# Mutating a minibinder against an autophagy-related protein

The target is an autophagy-related protein from flowering plants (Mesangiospermae).

Target sequence: MKQKLISFKDEFSFGERLAESRDIVAKYPDRVPVIVERFSRSDLPDMEKRKYLVPKDMSVGQFIHILSSRLHLTPGKALFVFVKNTLPQTASLMDSVYGSYKDEDGFLYMCYSSEKTFG

Starting binder: MKIKKILEKIIEMEELLIKLAELIMNGGSPANEVFELYQKLMDVLDEDDDDDEFDEFYKEFKKKIKEQLHELIDDYLSWN

This is the structural model for those sequences.
């Protein structure tokens, strides 16, 4: 039975999220703040950690590889990571994805699924 | 698997973990360098083993190293 967790946006107000992201960006100028959450209909496990501070010069593919390891996926189980319903190119830097897709609250939101499409 | 091969792998895993920890603690290290050490250690940890008598000790050692690796990567990607 899949358990629906309270999303980061539902748990914290916009003002709280914006204040946190501004503080993080000011303290860590070579990093980007990322929220990683499971797609609600996916059969993948929930991650213990959803808040990440990722080096700007880390590629999307490198970050996904770390997330895959953290999820302890069985061989053959695919991991797809989405930003605003789009699969970012794995060769892109996290800085580039952050600049293009960051939310108004200052966080980059990523969603993971076992399927390449939401449908 | 020969005991010499297992000991060489143990030394390799410990050296990689130590180098990775140093690179992470040395602020400003390029993410590619951190990831290369991470991936190198993961490759050693994921190698298939079929040794008879040292299998359980080596499996437990790899599990401990993997736990330490995950803790180190968590710290690297955290702000708490």
């Amino acid at each position: 039975m899949k358990q629906k967790l309270i999303s980061f946006k539902d748990e914290f107000s916009f003002g709280e999220r914006l204040a946190e992201s501004r503080d993080i960006v000011a303290k860590y100028p070579d990093r980007v703040p990322v929220i990683v959450e499971r797609f609600s209909r996916s059969d993948l496990p929930d991650m213990e950690k959803r808040k990440y501070l990722v080096p700007k010069d880390m590629s999307v593919g490198q970050f996904i590889h770390i997330l895959s390891s953290r999820l302890h996926l069985t061989p053959g189980k695919a991991l797809f990571v989405f930003v605003k319903n789009t699969l970012p190119q794995t060769a892109s830097l996290m800085d580039s994805v952050y600049g293009s897709y960051k939310d108004e609250d200052g966080f980059l939101y990523m969603c993971y699924s076992s399927e390449k499409t939401f449908g | 698997m020969k005991i010499k091969k297992i000991l060489e792998k143990i030394i390799e895993m410990e050296e990689l973990l130590i180098k990775l920890a140093e690179l992470i603690m040395n602020g400003g290290s390029p993410a590619n360098e951190v990831f290369e050490l991470y991936q190198k250690l993961m490759d050693v940890l994921d190698e298939d083993d079929d040794d008879d008598e040292f299998d359980e000790f080596y499996k437990e050692f790899k599990k401990k190293i993997k736990e330490q690796l995950h803790e180190l990567i968590d710290d690297y990607l955290s702000w708490n």

All structures and binding effects here are computed predictions, and none has been measured.

Step 1. The starting binder, our current lead, receives M25→R/A31→T/D48→E. Only A31, on helix 2, has steady target contacts: it rests against P55, D57 and M58, and its backbone hydrogen-bonds to D57. Predicted affinity stands below the current lead's. T31 still bonds to D57 but leaves P55, and the binder's D74, L77 and S78 lose hydrogen bonds to target K49. These losses may explain the drop, though no single mutation can be blamed.

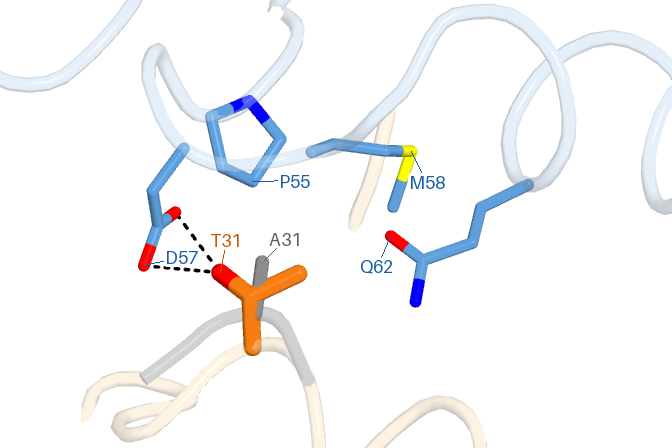
A31→T beside target P55, D57 and M58, with the old side chain gray, the new one orange and target residues blue. Throughout, dashed lines are the polar contacts of just the one model drawn; the discussion ignores those that don't recur across predictions.

Step 2. S29→A/A31→T pairs the same threonine with a mutation at a loop serine that has no steady target contact. The computed effect on binding is a reduction. T31 keeps alanine's partners, target P55, D57 and M58, so the contacts do not explain the result.

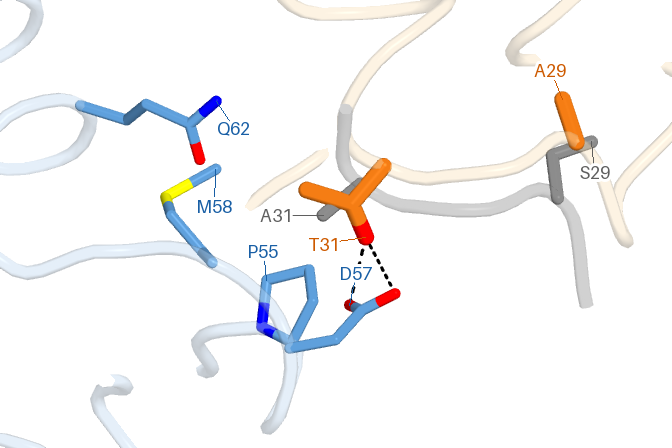
S29→A/A31→T with target P55, D57, M58 and Q62.

Step 3. I3→L/A31→T/Y38→H alters A31, the noncontacting I3, and Y38, which touches target I66 and hydrogen-bonds to S69 from helix 2. Binding is expected to be poorer. T31 and H38 preserve the old partners, but hydrogen bonds to target H65 and K49 disappear elsewhere, a possible source of the cost.

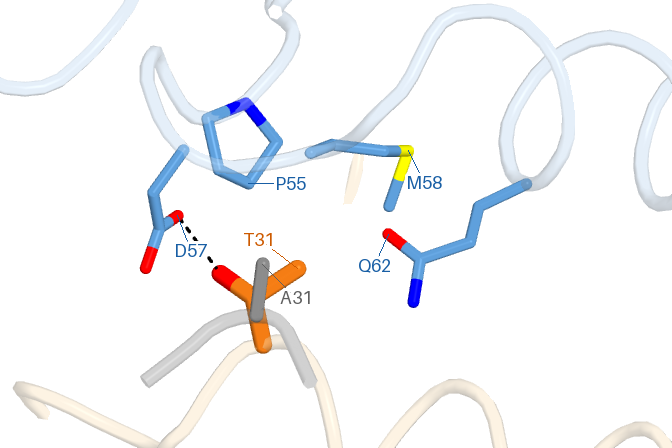
A31→T near target P55, D57, M58 and Q62.

Step 4. In I65→M/K66→Q/S78→P, the helix 3 residues I65 and K66 have no steady contacts, while S78, in the binder's tail, hydrogen-bonds to target K49. Modelled affinity falls below the current lead's. P78 takes over the backbone bond to target L53 from binder L77, suggesting that proline's rigid ring shifts how the tail lines up with the target strand.

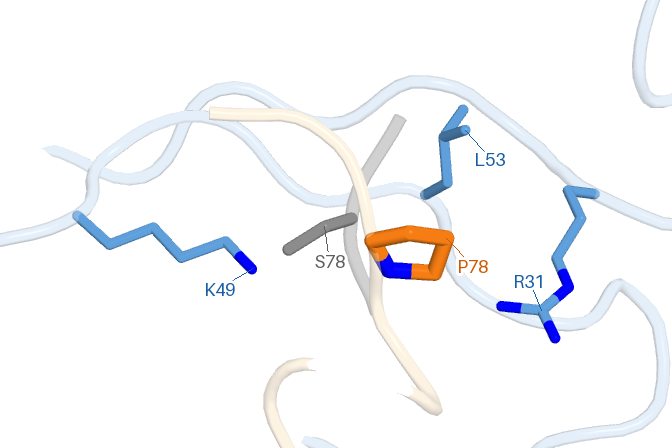
S78→P with target R31, K49 and L53.

Step 5. I3→L/H70→D combines the noncontacting position 3 with H70 on helix 3, which hydrogen-bonds to target S69. The predicted effect is roughly neutral, and the current lead stays. D70 makes a backbone hydrogen bond to target R70 instead, plausibly an even trade.

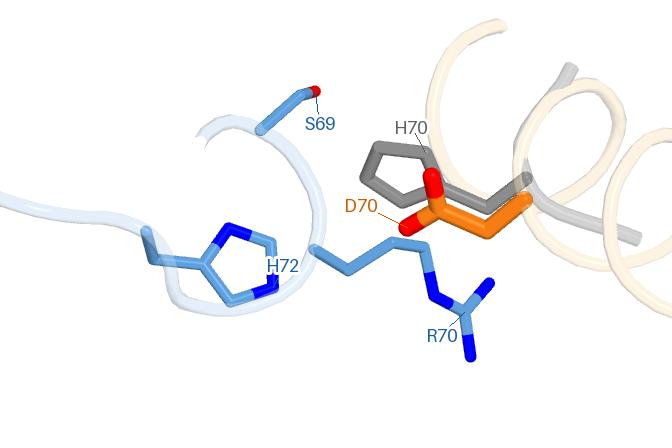
H70→D beside target S69, R70 and H72.

Step 6. E12→R/S29→A/H70→D again replaces the histidine bonded to target S69, along with residues that lack steady contacts. Binding is expected to be comparable, so nothing carries forward. D70 again bonds to target R70, and backbone bonds to target K49 vanish at little apparent cost, which weakens their loss as an explanation for steps 1 and 3.

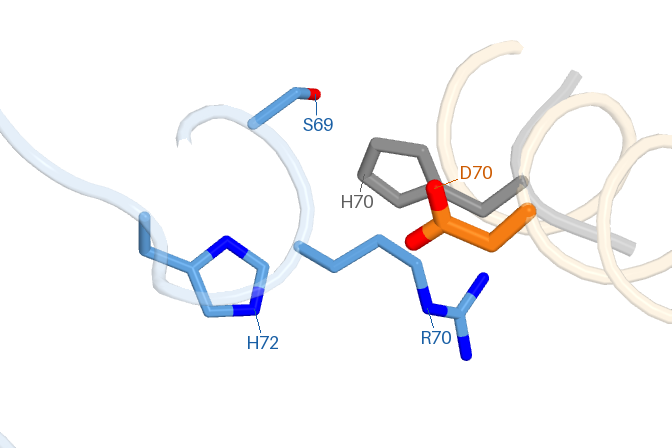
H70→D with target S69, R70 and H72.

Step 7. Y38→F/Q39→K changes neighbours on helix 2. Y38 touches target I66 and hydrogen-bonds to S69, while Q39 hydrogen-bonds to target H65. Predicted affinity rises, and this becomes the current lead. F38 lies against target H65, I66 and S69, while K39 only grazes H65. On helix 3, I73 now meets target I66 and D74 leans on target R70. Close nonpolar packing may suit this target helix better than the old hydrogen bonds, though neither mutation is tested alone.

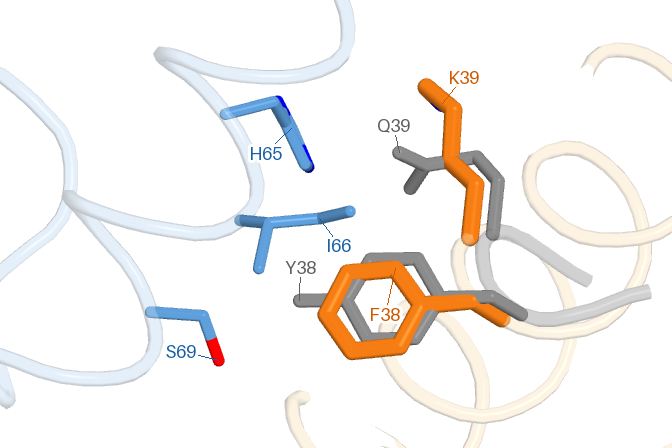
Y38→F/Q39→K with target H65, I66 and S69.

Step 8. D48→E/S78→P changes a noncontacting loop residue and the serine bonded to target K49. The computed effect on binding is a large reduction. P78 sits against target K49 and Y52, while helix 3 loses packing against target I66 and R70. A stiffened tail may be pulling the preceding helix out of place.

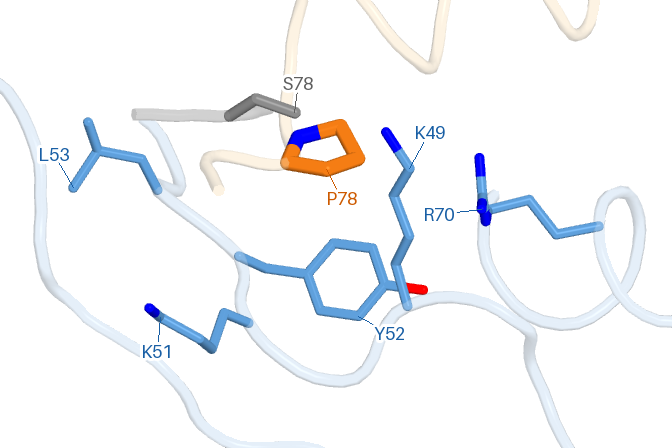
S78→P among target K49, K51, Y52 and L53.

Step 9. F35→H/I73→H replaces residues that both touch target I66, with F35 also covering Q62 and H65 from helix 2. Binding is expected to be much poorer. H73 keeps its contact, whereas H35 gains a hydrogen bond to H65 but lets go of I66. Polar histidines are probably poor cover for this greasy isoleucine.

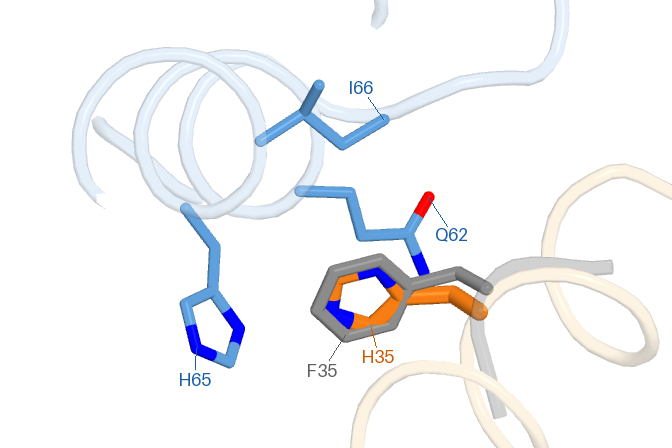
F35→H beside target Q62, H65 and I66.

Step 10. Y76→F/L77→Y alters the end of helix 3. Y76 contacts target R31 and P55, while L77 touches target Y52 and I66 and pairs with the backbone of L53. Modelled affinity stands far below the current lead's. F76 leaves P55, Y77 reaches target P55 and M58, and binder A31 loses its hold on target D57 and M58. The larger ring at 77 may crowd this corner.

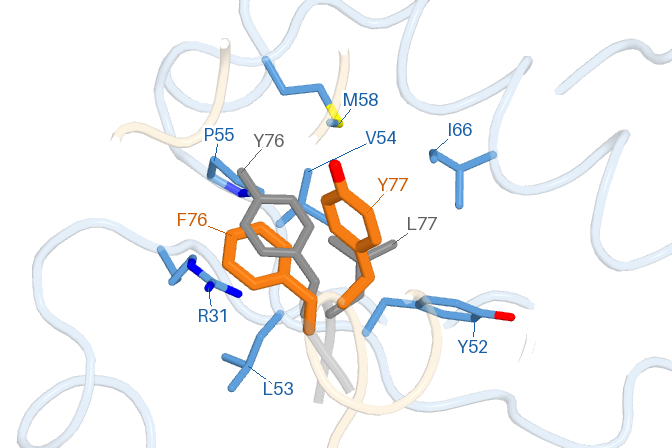
Y76→F/L77→Y with target R31, Y52, L53, P55, M58 and I66.

Step 11. F35→L/L77→D removes the ring covering target Q62, H65 and I66, and the leucine against target Y52 and I66. The predicted effect is a large loss of binding. The binder cannot be placed reliably, so its new contacts are unknown. Burying aspartate's charge among hydrophobic residues is a likely penalty, and losing the ring may add to it.

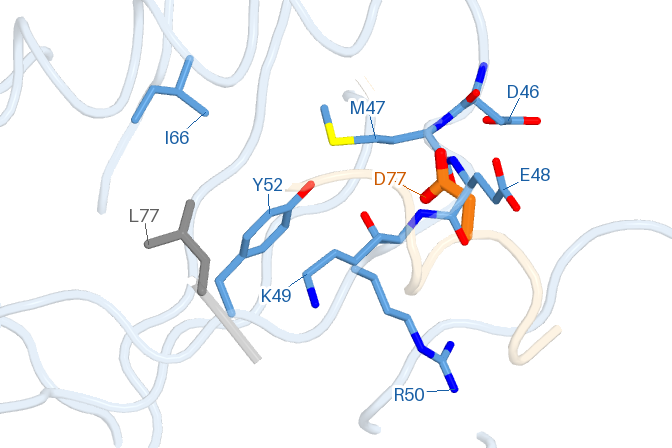
L77→D, laid onto the earlier design's pose, near target K49, Y52 and I66.

Step 12. F35→R/F38→Y changes the rings that together span target Q62, H65, I66 and S69. Binding is expected to be far weaker, and no trustworthy bound structure emerges. Since the starting binder docks with tyrosine at 38, the charged, flexible arginine is the stronger suspect.

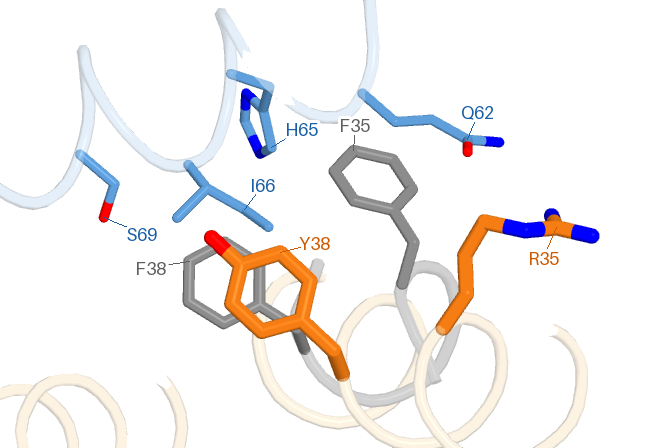
F35→R/F38→Y with target Q62, H65, I66 and S69.

Step 13. F38→W/L77→I enlarges the ring on target H65, I66 and S69 and reshapes the side chain against target Y52 and I66. Predicted affinity is about level with the current lead, which stays. W38 keeps the same partners. I77 loses I66 but retains Y52 and the backbone bond to target L53, while binder D74 gains a salt bridge to target K49. Preserving aromatic and aliphatic character probably makes the pair tolerable.

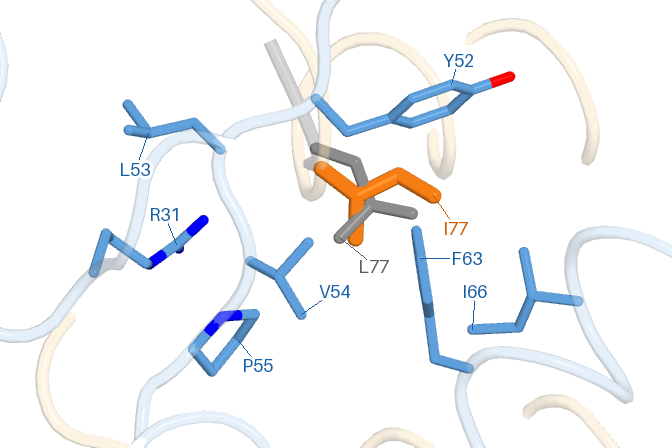
L77→I among target Y52, L53, F63 and I66.

Step 14. A31→T/S78→P revisits the alanine on target P55, D57 and M58 and the serine bonded to target K49. The computed effect on binding is a steep reduction. T31 loses P55, P78 takes the backbone bond to target L53 from binder L77, and helix 3 loses packing against target I66 and R70. As in step 4, proline may misalign the tail.

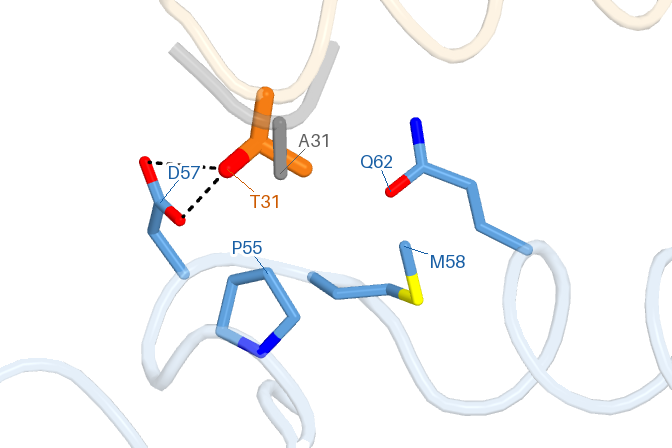
A31→T alongside target P55, D57 and M58.

Step 15. F35→V/F38→Y/Y76→L changes the rings around target I66, plus the tyrosine against target R31 and P55. Binding is expected to be much poorer. The modelled complex is too uncertain to read contacts from, but smaller side chains at 35 and 76 plausibly leave too much of the target uncovered.

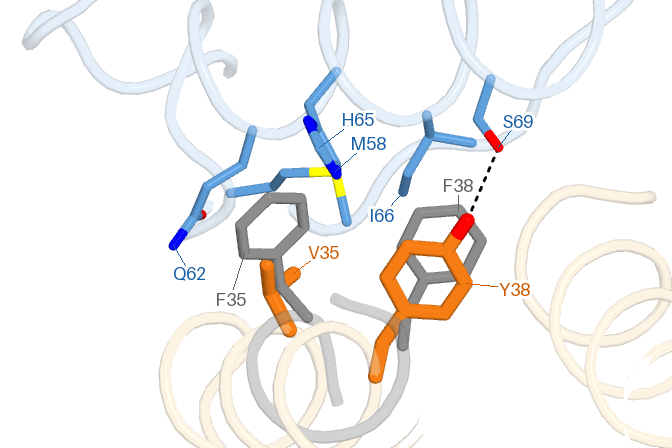
F35→V/F38→Y with target Q62, H65, I66 and S69.

Step 16. A31→I/F35→L adds bulk beside target P55, D57 and M58 and removes the ring over target Q62, H65 and I66. Predicted affinity lands far below the current lead's, with no dependable binding arrangement. Isoleucine may be too large for alanine's place, or leucine may lack phenylalanine's reach, as step 11 also suggests.

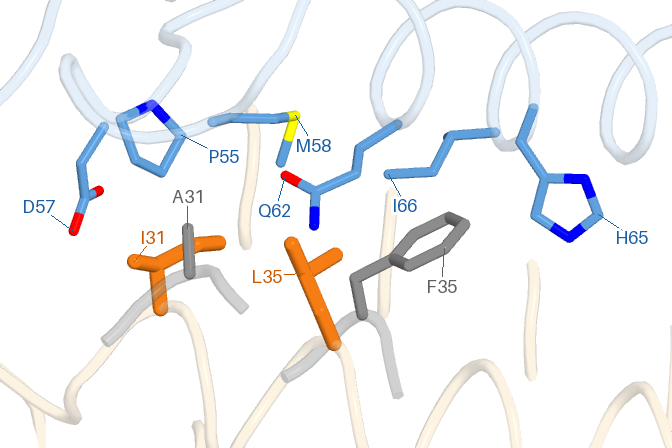
A31→I/F35→L with target P55, D57, M58, Q62, H65 and I66.

Step 17. In A31→T/K66→Q/H70→D, A31 sits on target P55, D57 and M58, K66 has no steady contact, and H70 touches target R70 and hydrogen-bonds to S69. The predicted effect is an improvement, making this the current lead. T31 keeps alanine's partners. Q66 bonds to S69 and touches target H72, while D70 forms a salt bridge with R70 and a hydrogen bond to H72. Binder M42 and D46 also reach target S69 and P75, respectively. Each mutation has appeared before in designs that gained nothing, so they may cooperate, with glutamine taking over S69 as aspartate engages the positive arginine.

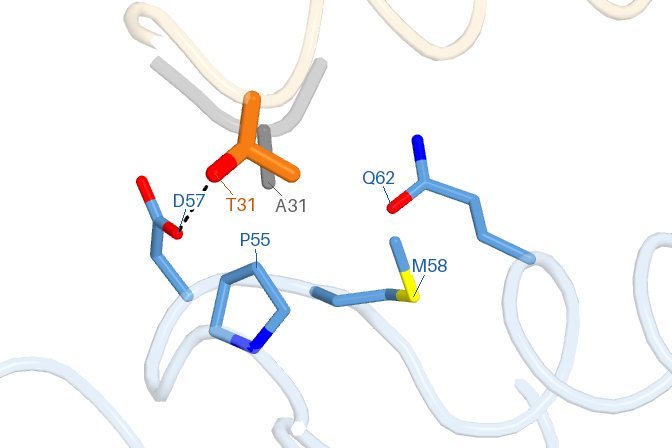
A31→T next to target P55, D57, M58 and Q62.

Step 18. Q66→T/L77→K shortens the residue reaching target S69 and H72 and replaces the leucine now nestled against target P55, F63 and I66. Binding is expected to be far poorer, and the binder's placement is unresolved. Lysine probably suffers in this hydrophobic site as aspartate may in step 11, although threonine could contribute.

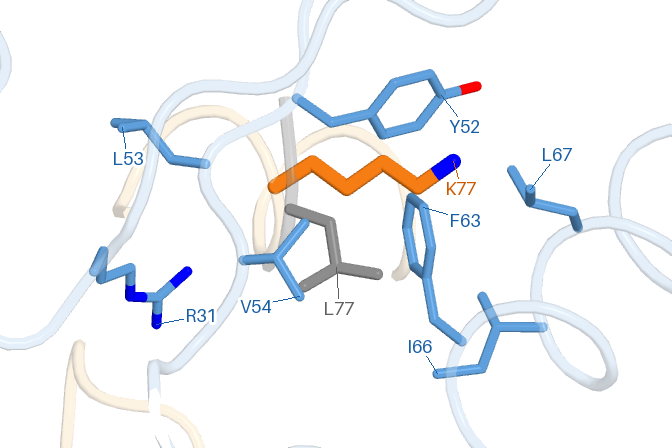
L77→K, laid onto the earlier design's pose, among target Y52, L53, F63 and I66.

Step 19. L23→A/D46→N trims a noncontacting helix 1 residue and neutralizes the helix 2 aspartate against target P75. Computed affinity stands about level with the current lead, which is kept. N46 still touches P75, suggesting that this contact does not need a charge.

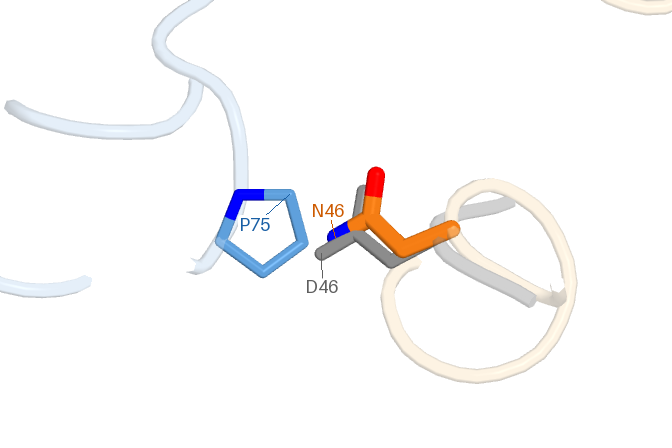
D46→N beside target P75.

The best design overall comes from step 17. It carries A31→T/Y38→F/Q39→K/K66→Q/H70→D and is predicted to bind far better than the starting binder, with a confidently modelled interface.

Final binder: MKIKKILEKIIEMEELLIKLAELIMNGGSPTNEVFELFKKLMDVLDEDDDDDEFDEFYKEFKKKIQEQLDELIDDYLSWN

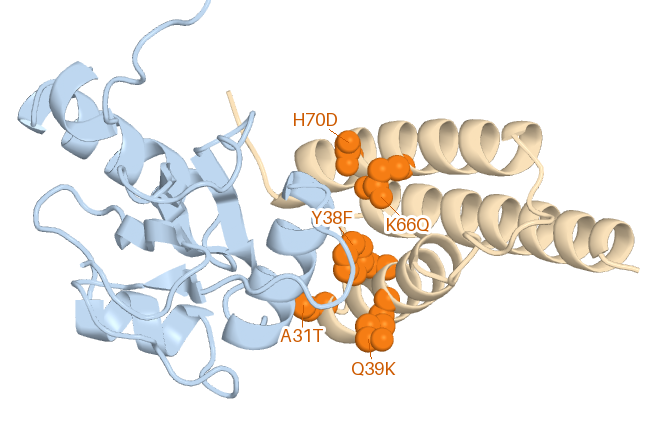
The final complex, with the target pale blue, the binder pale orange and side chains that differ from the start as orange spheres.

The predictions favor a binder that covers the target helix around I66 with hydrophobic side chains. That means phenylalanine at binder position 35, an aromatic ring at 38 (phenylalanine, or perhaps tryptophan), and aliphatic residues at 73 and 77, with leucine or perhaps isoleucine at the latter. L77 also pairs with the backbone of target L53. Beside it, binder Y76 covers target P55, and binder W79 lies among target I24, K51, Y52, L53 and F107 and hydrogen-bonds to E20, although no step tests that tryptophan.

At the polar edge, the predictions favor binder Q66 and D70 together, facing target S69, R70 and H72. Position 31 accommodates a small residue, alanine or threonine, with no clear evidence that threonine itself helps.

Because every step combines mutations, the warnings are inferences. The predictions argue against proline at binder position 78, a charge or a bulky ring at 77, and smaller or more polar replacements for the binder's F35.